# Minibinder substitutions against a macro domain-containing protein

The target is a macro domain-containing protein.

Target sequence: MINYIKGNLFTSNSKILVNTVNTVGVMGKGIASDFKRIYPKMFEEYKALCDAKKFDIGELFLYKTQNKWILNFPTKKHWKSPSKLEYIEKGLIELINKANELKLNDIAMPKLGCGNGGLDWETQVKPLLKNT

Starting binder: QPSPDTPLGRAFLRFERNGGRPDDFQLYVYTDDEDDDDGPEEKPESQLPPERRAIIARLRAEAEARRSEVRR

This is the structural model for those sequences.
């Protein structure tokens, strides 16, 4: 089931929150900058993965705390580059696979790739979710 | 329900075959948060709207509290 919610992602009761990131180790603007402010140790691990070139489109990095689990979802290759619908689809496939593996059934996310990434929610990303 | 003719629909079918229950899987898309990562520029936290600062402070405190009561 897909539920569309008005409000701030960080007010969600879901244990699993999706963070939208690049693969070069920067969380400087948008929702990713909030995740860095809240979870600085998560940022350190994410940056280490990026610096080692062990984090790419279609992969997810899961960071666990007692209260929230953060799924870092790459929507861009570089913060200067646009998102592409292909990146979103690959990440969503891996998200479902990881949900199977870890028995996760309640996940909150932002509009993937739609802000500074440049994808259009109504015509590109939302239809991808609805048609899947 | 996702279409089985798409890559994501096929992933969902694998979920069902592995004993997953489609109605138990809930995805919540927050439509007011459209921003994603964009560059190295960070605003100081003090320049954020008050409501946003309060939410960040609450979650940071929750993350730091991680069963610390049990470990203290």

The structures and binding effects described here are all predicted by computation, not measured.

## The long loop and its surroundings

With D32E, the binder is predicted to bind about as tightly as the starting design. Either acid at this loop position rests against target K6 and hydrogen bonds to the backbone of target G7, so the extra methylene seems to add nothing. The starting sequence remains the working design.

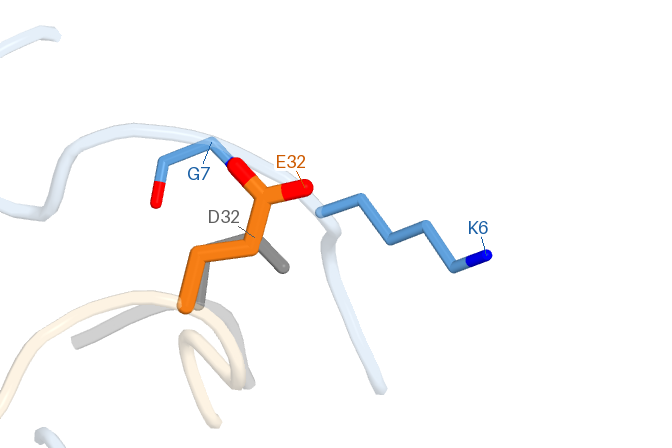
D32E beside target K6 and G7, with the old side chain gray, the new one orange and target residues blue. Only one of the repeated predictions is pictured each time, with dashes for its possible hydrogen bonds; the text counts only contacts that most of the models share.

Carrying P2E+K43Y+R58T, the binder forms a predicted interaction that matches the working design's. Binder positions 2 and 58 go from grazing the target to making no lasting contact. Loop position 43 bonds to target R37 through its backbone, which tyrosine does as well as lysine. None of these is kept.

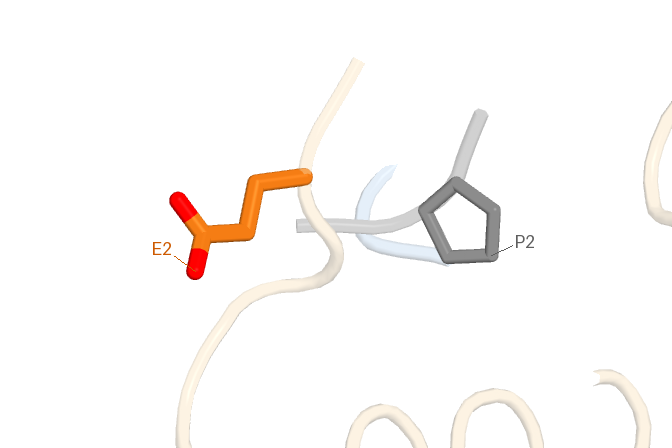
P2E, with the old binder laid onto the new pose and no target residue near enough to draw.

All told, the T31S+I56V+L59A variant is predicted to bind more strongly, and it becomes the working design. Just past the binder's strand, S31 gives up packing on target Y4 but adds a backbone bond to target G7. In the second helix, V56 keeps target R37 and I38 and adds D34, while A59 keeps target I38 and loses F10. Smaller side chains may let the helix settle better, though this design cannot apportion the gain.

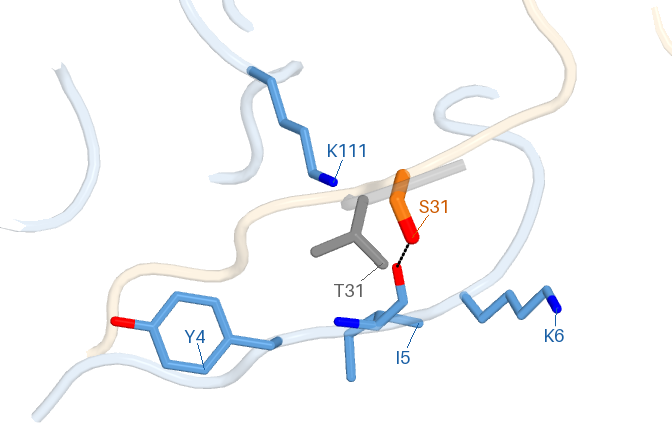
T31S among target Y4, I5, K6 and K111.

With P44L, the binder likely ranks alongside the working design. Proline and leucine at this loop position both only brush target R37, leaving the new hydrophobic group little to do. P44 stays.

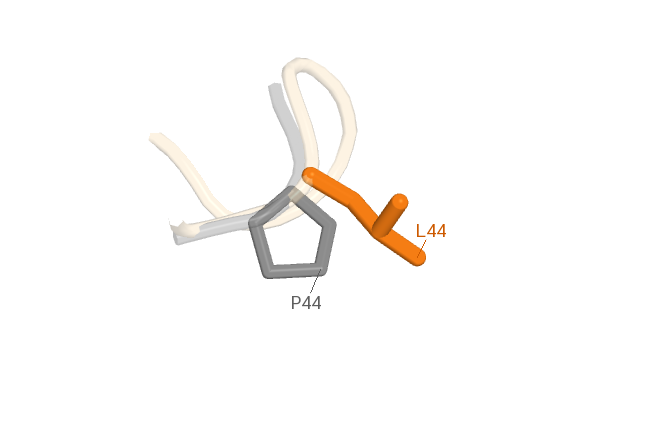
P44L, with no target residue near enough to draw.

As for the reversion S31T, predicted binding is about unchanged. Threonine recovers the packing on target Y4 and drops the backbone bond to target G7. Since either residue serves, the earlier gain probably came from I56V, L59A or both. S31 stays.

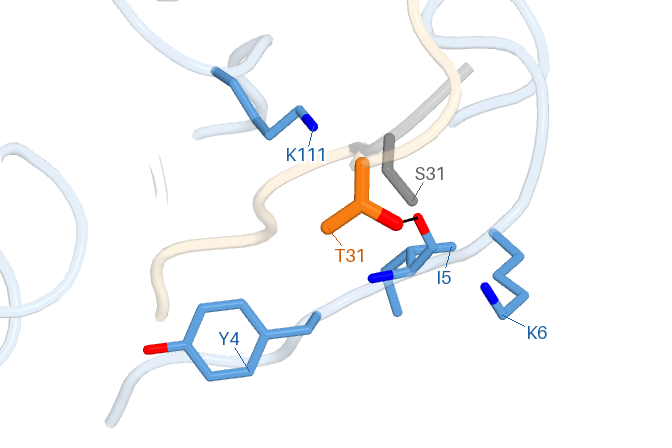
S31T beside target Y4, I5, K6 and K111.

## The strand, mid-loop and second helix

Carrying Q26V+G39A+A59R, the binder is predicted to interact more weakly, and the substitutions are dropped. No reliable pose emerges, so the new contacts are unknown. In the working design, strand residue Q26 lies against target M1 and hydrogen bonds to target N3, which a valine side chain cannot do. Alanine could also restrict the loop at 39, or arginine could crowd target I38 from position 59.

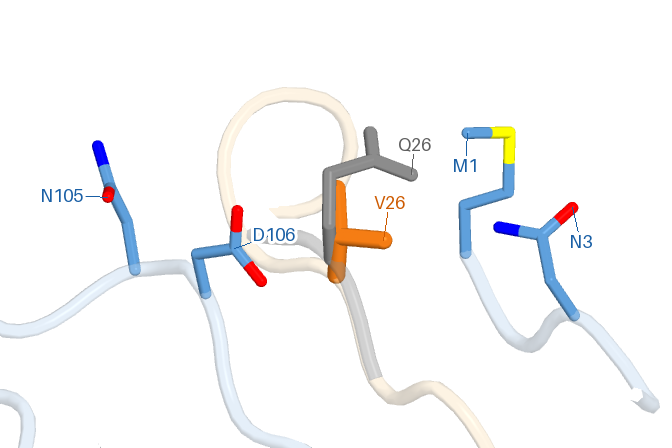
Q26V with target M1, N3, N105 and D106.

All told, the E34P+E42N variant is expected to bind more strongly, and both substitutions are carried forward. Binder E34 has no lasting contact, whereas P34 sits against target G30 and may stiffen the loop. At binder position 42, a salt bridge with target K36 gives way to hydrogen bonds with K36 and the backbone of target M27. Either substitution could be responsible.

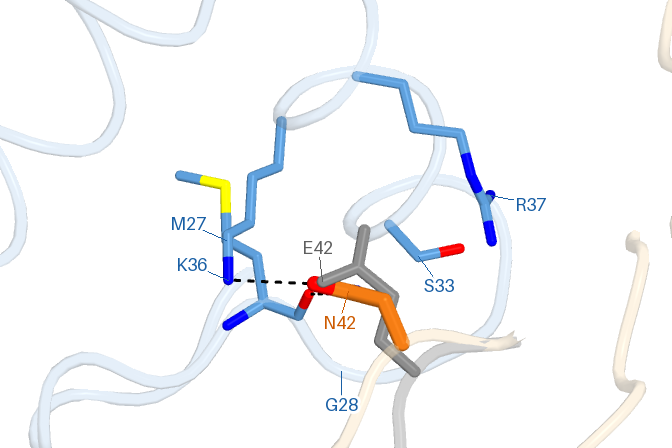
E42N among target M27, G28, S33, K36 and R37.

With P22Y+E45Q+A59F, the binder likely ranks below the working design, which is retained. Binder Y22 gains a backbone bond to target M1, and F59 reaches target K68 as well as F10 and I38. Binder Q45, however, largely loses touch with target R37. Removing an acid beside that arginine, or restoring bulk at 59, may outweigh the added contacts.

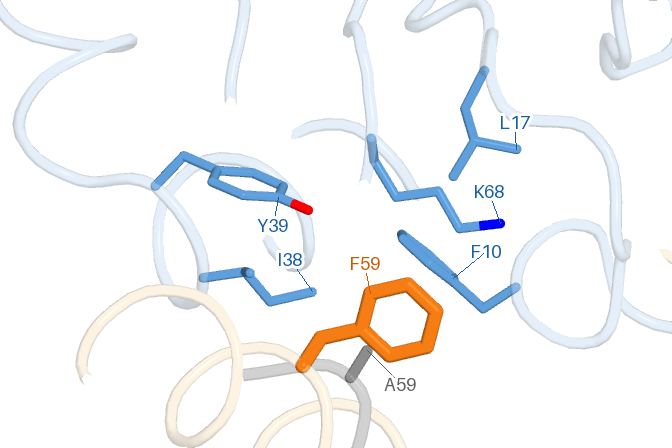
A59F with target F10, L17, I38, Y39 and K68.

As for D32E on the current background, the binder is predicted to bind just like the working design. Glutamate keeps the backbone bond to target G7 and the packing on G7 and N8, while the bond to the N8 backbone disappears at no evident cost. The substitution is not adopted here.

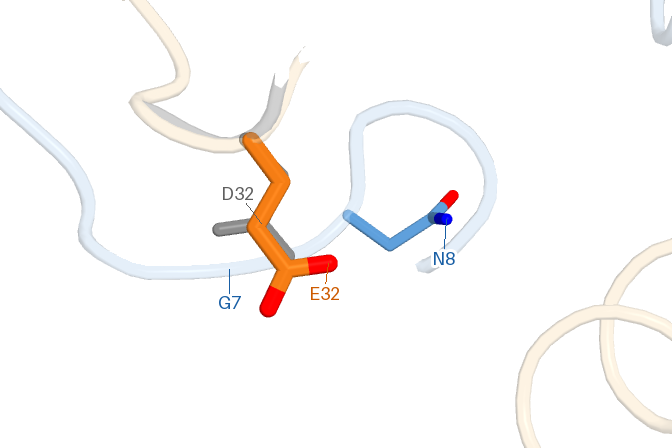
D32E beside target G7 and N8.

Carrying D32E+D33V+K43I, the binder forms a stronger predicted interaction and becomes the working design. D32E alone made no difference, which points to its companions. Binder position 33 hardly meets the target before or after. Binder I43 keeps the backbone bond to target R37 and adds packing on target K29. Replacing lysine may also ease repulsion from those basic residues, although tyrosine here brought no gain in an earlier combination.

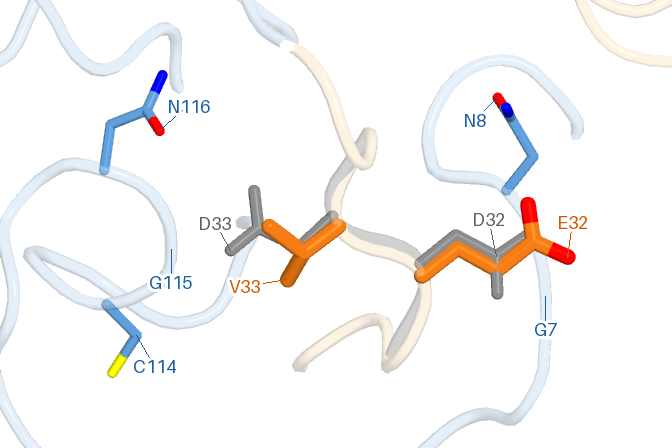
D32E and D33V with target G7, N8, C114, G115 and N116.

## The helices and loop position 42

All told, the L8F+N42F variant is predicted to bind more weakly and is set aside. In the binder's first helix, F8 keeps target L92 and I96 but trades I93 and L128 for L129. Binder F42 lies against target G28, S33, K36 and R37, but cannot make the asparagine's hydrogen bonds to target K36 and the M27 and G28 backbone. Either change could be costly.

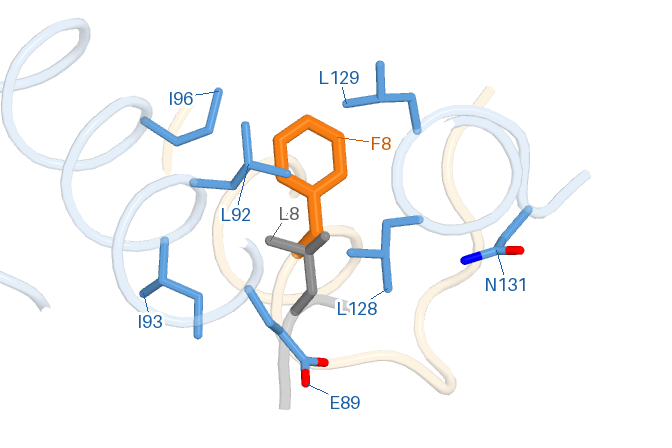
L8F among target L92, I93, I96, L128 and L129.

With R52Y, the binder likely ranks far below the working design, and no dependable pose is found. In the second helix, R52 forms a salt bridge with target D34, despite the like charge of target R37 nearby. Tyrosine cannot supply that charge pair, which suggests that it anchors the helix, though a poor fit for the ring could also contribute. R52 stays.

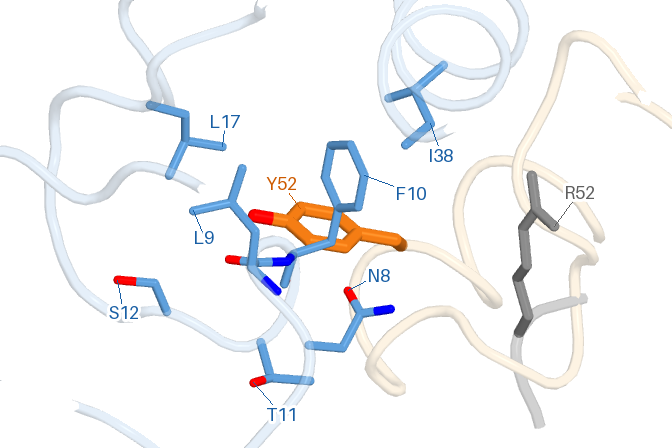
R52Y laid onto the earlier design's pose, with target N8, L9, F10, T11 and I38.

As for N42M, the binder is predicted to bind more loosely, so N42 is kept. Methionine touches the same target residues as phenylalanine did and forfeits the same hydrogen bonds, while binder P34 loses its hold on target G30 and I31. With the position tested alone, the likely lesson is that exposed backbone and a lysine need a polar partner more than extra packing.

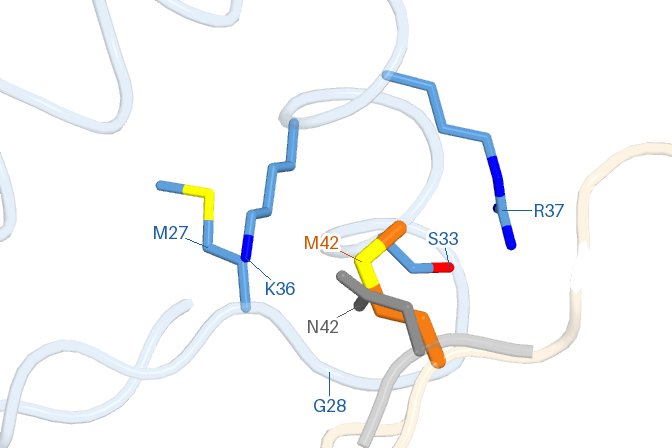
N42M among target M27, G28, S33, K36 and R37.

## The strand and N-terminus

Carrying V29F, the binder forms a stronger predicted interaction and becomes the working design. This strand residue keeps its backbone bonds to target N3 and I5. Valine touches target M109, K111 and W121; phenylalanine leaves K111 but adds I2, Y4, L112 and L129. The ring appears to fill a hydrophobic pocket that valine only partly occupies.

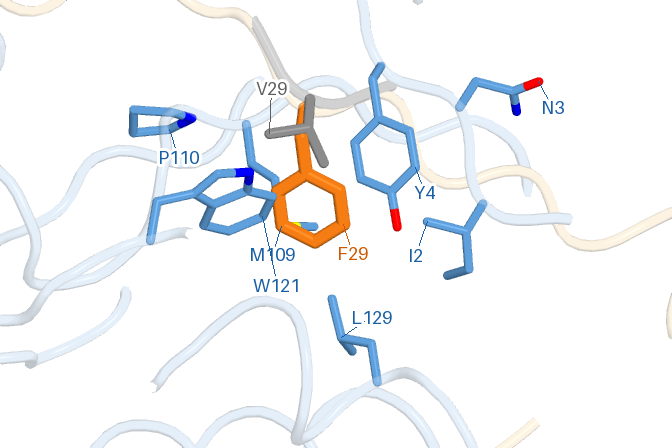
V29F among target I2, Y4, M109, W121 and L129.

All told, the S3N variant is predicted to bind more strongly and is carried forward. Binder S3 only skims target N131. Asparagine hydrogen bonds to that residue's backbone, and both packs and pairs backbones with target T132, which binder L8 and F12 now also touch. Binder Q1 and P2 lose contacts, but the longer polar side chain seems to secure the target's C-terminus better.

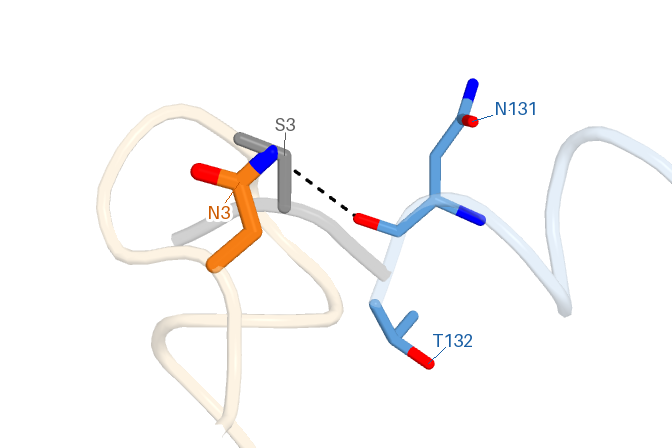
S3N beside target N131 and T132.

With D24E+F29V+V70A, the binder likely ranks below the working design, which is retained. Binder position 24 remains marginal to target N105, and A70 gains a contact with target Q66. Binder V29 gives up target I2, Y4, L112 and L129. Given the result of V29F alone, the emptier pocket is the most plausible cause.

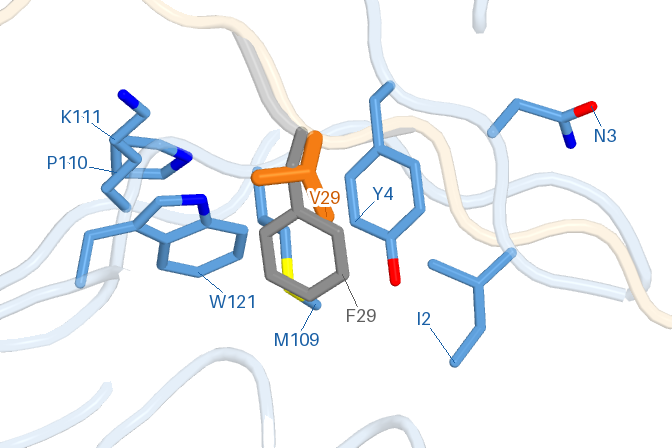
F29V among target I2, Y4, M109, K111 and W121.

## The whole interface

The best design carries S3N+V29F+T31S+D32E+D33V+E34P+E42N+K43I+I56V+L59A and is predicted to bind far better than the starting binder.

Final binder: QPNPDTPLGRAFLRFERNGGRPDDFQLYFYSEVPDDDDGPENIPESQLPPERRAIVARARAEAEARRSEVRR

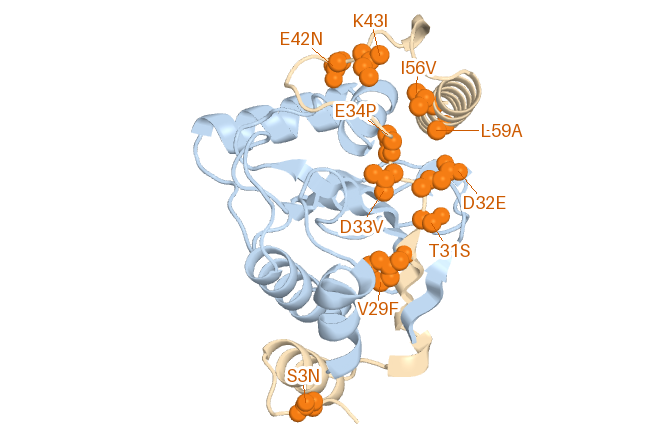
The final complex, with the target pale blue, the binder pale orange and side chains that differ from the start as orange spheres.

The predictions favor a binder whose strand, F25 to Y30, pairs backbones with target M1 to I5 on one side and I107 to M109 on the other, with a large aromatic side chain at 29 filling the pocket by target W121. Hydrophobic binder residues L8, A11, F12 and F15 cover the target helix around I93 and I96, though that face is little tested.

Polar sites favor specific partners: asparagine at binder position 3 for the target's C-terminal backbone, asparagine at 42 for target M27, G28 and K36, and arginine at 52 for target D34. Small residues at binder positions 56 and 59, proline at 34 and isoleucine at 43 are supported only in combinations. Binder positions 31, 32 and 44 tolerate the alternatives tried.

The models argue against losing R52, placing a hydrophobic side chain at 42, shrinking F29 and, less certainly, adding bulk at 59. Extra contacts alone do not ensure tighter predicted binding, especially when they displace hydrogen bonds.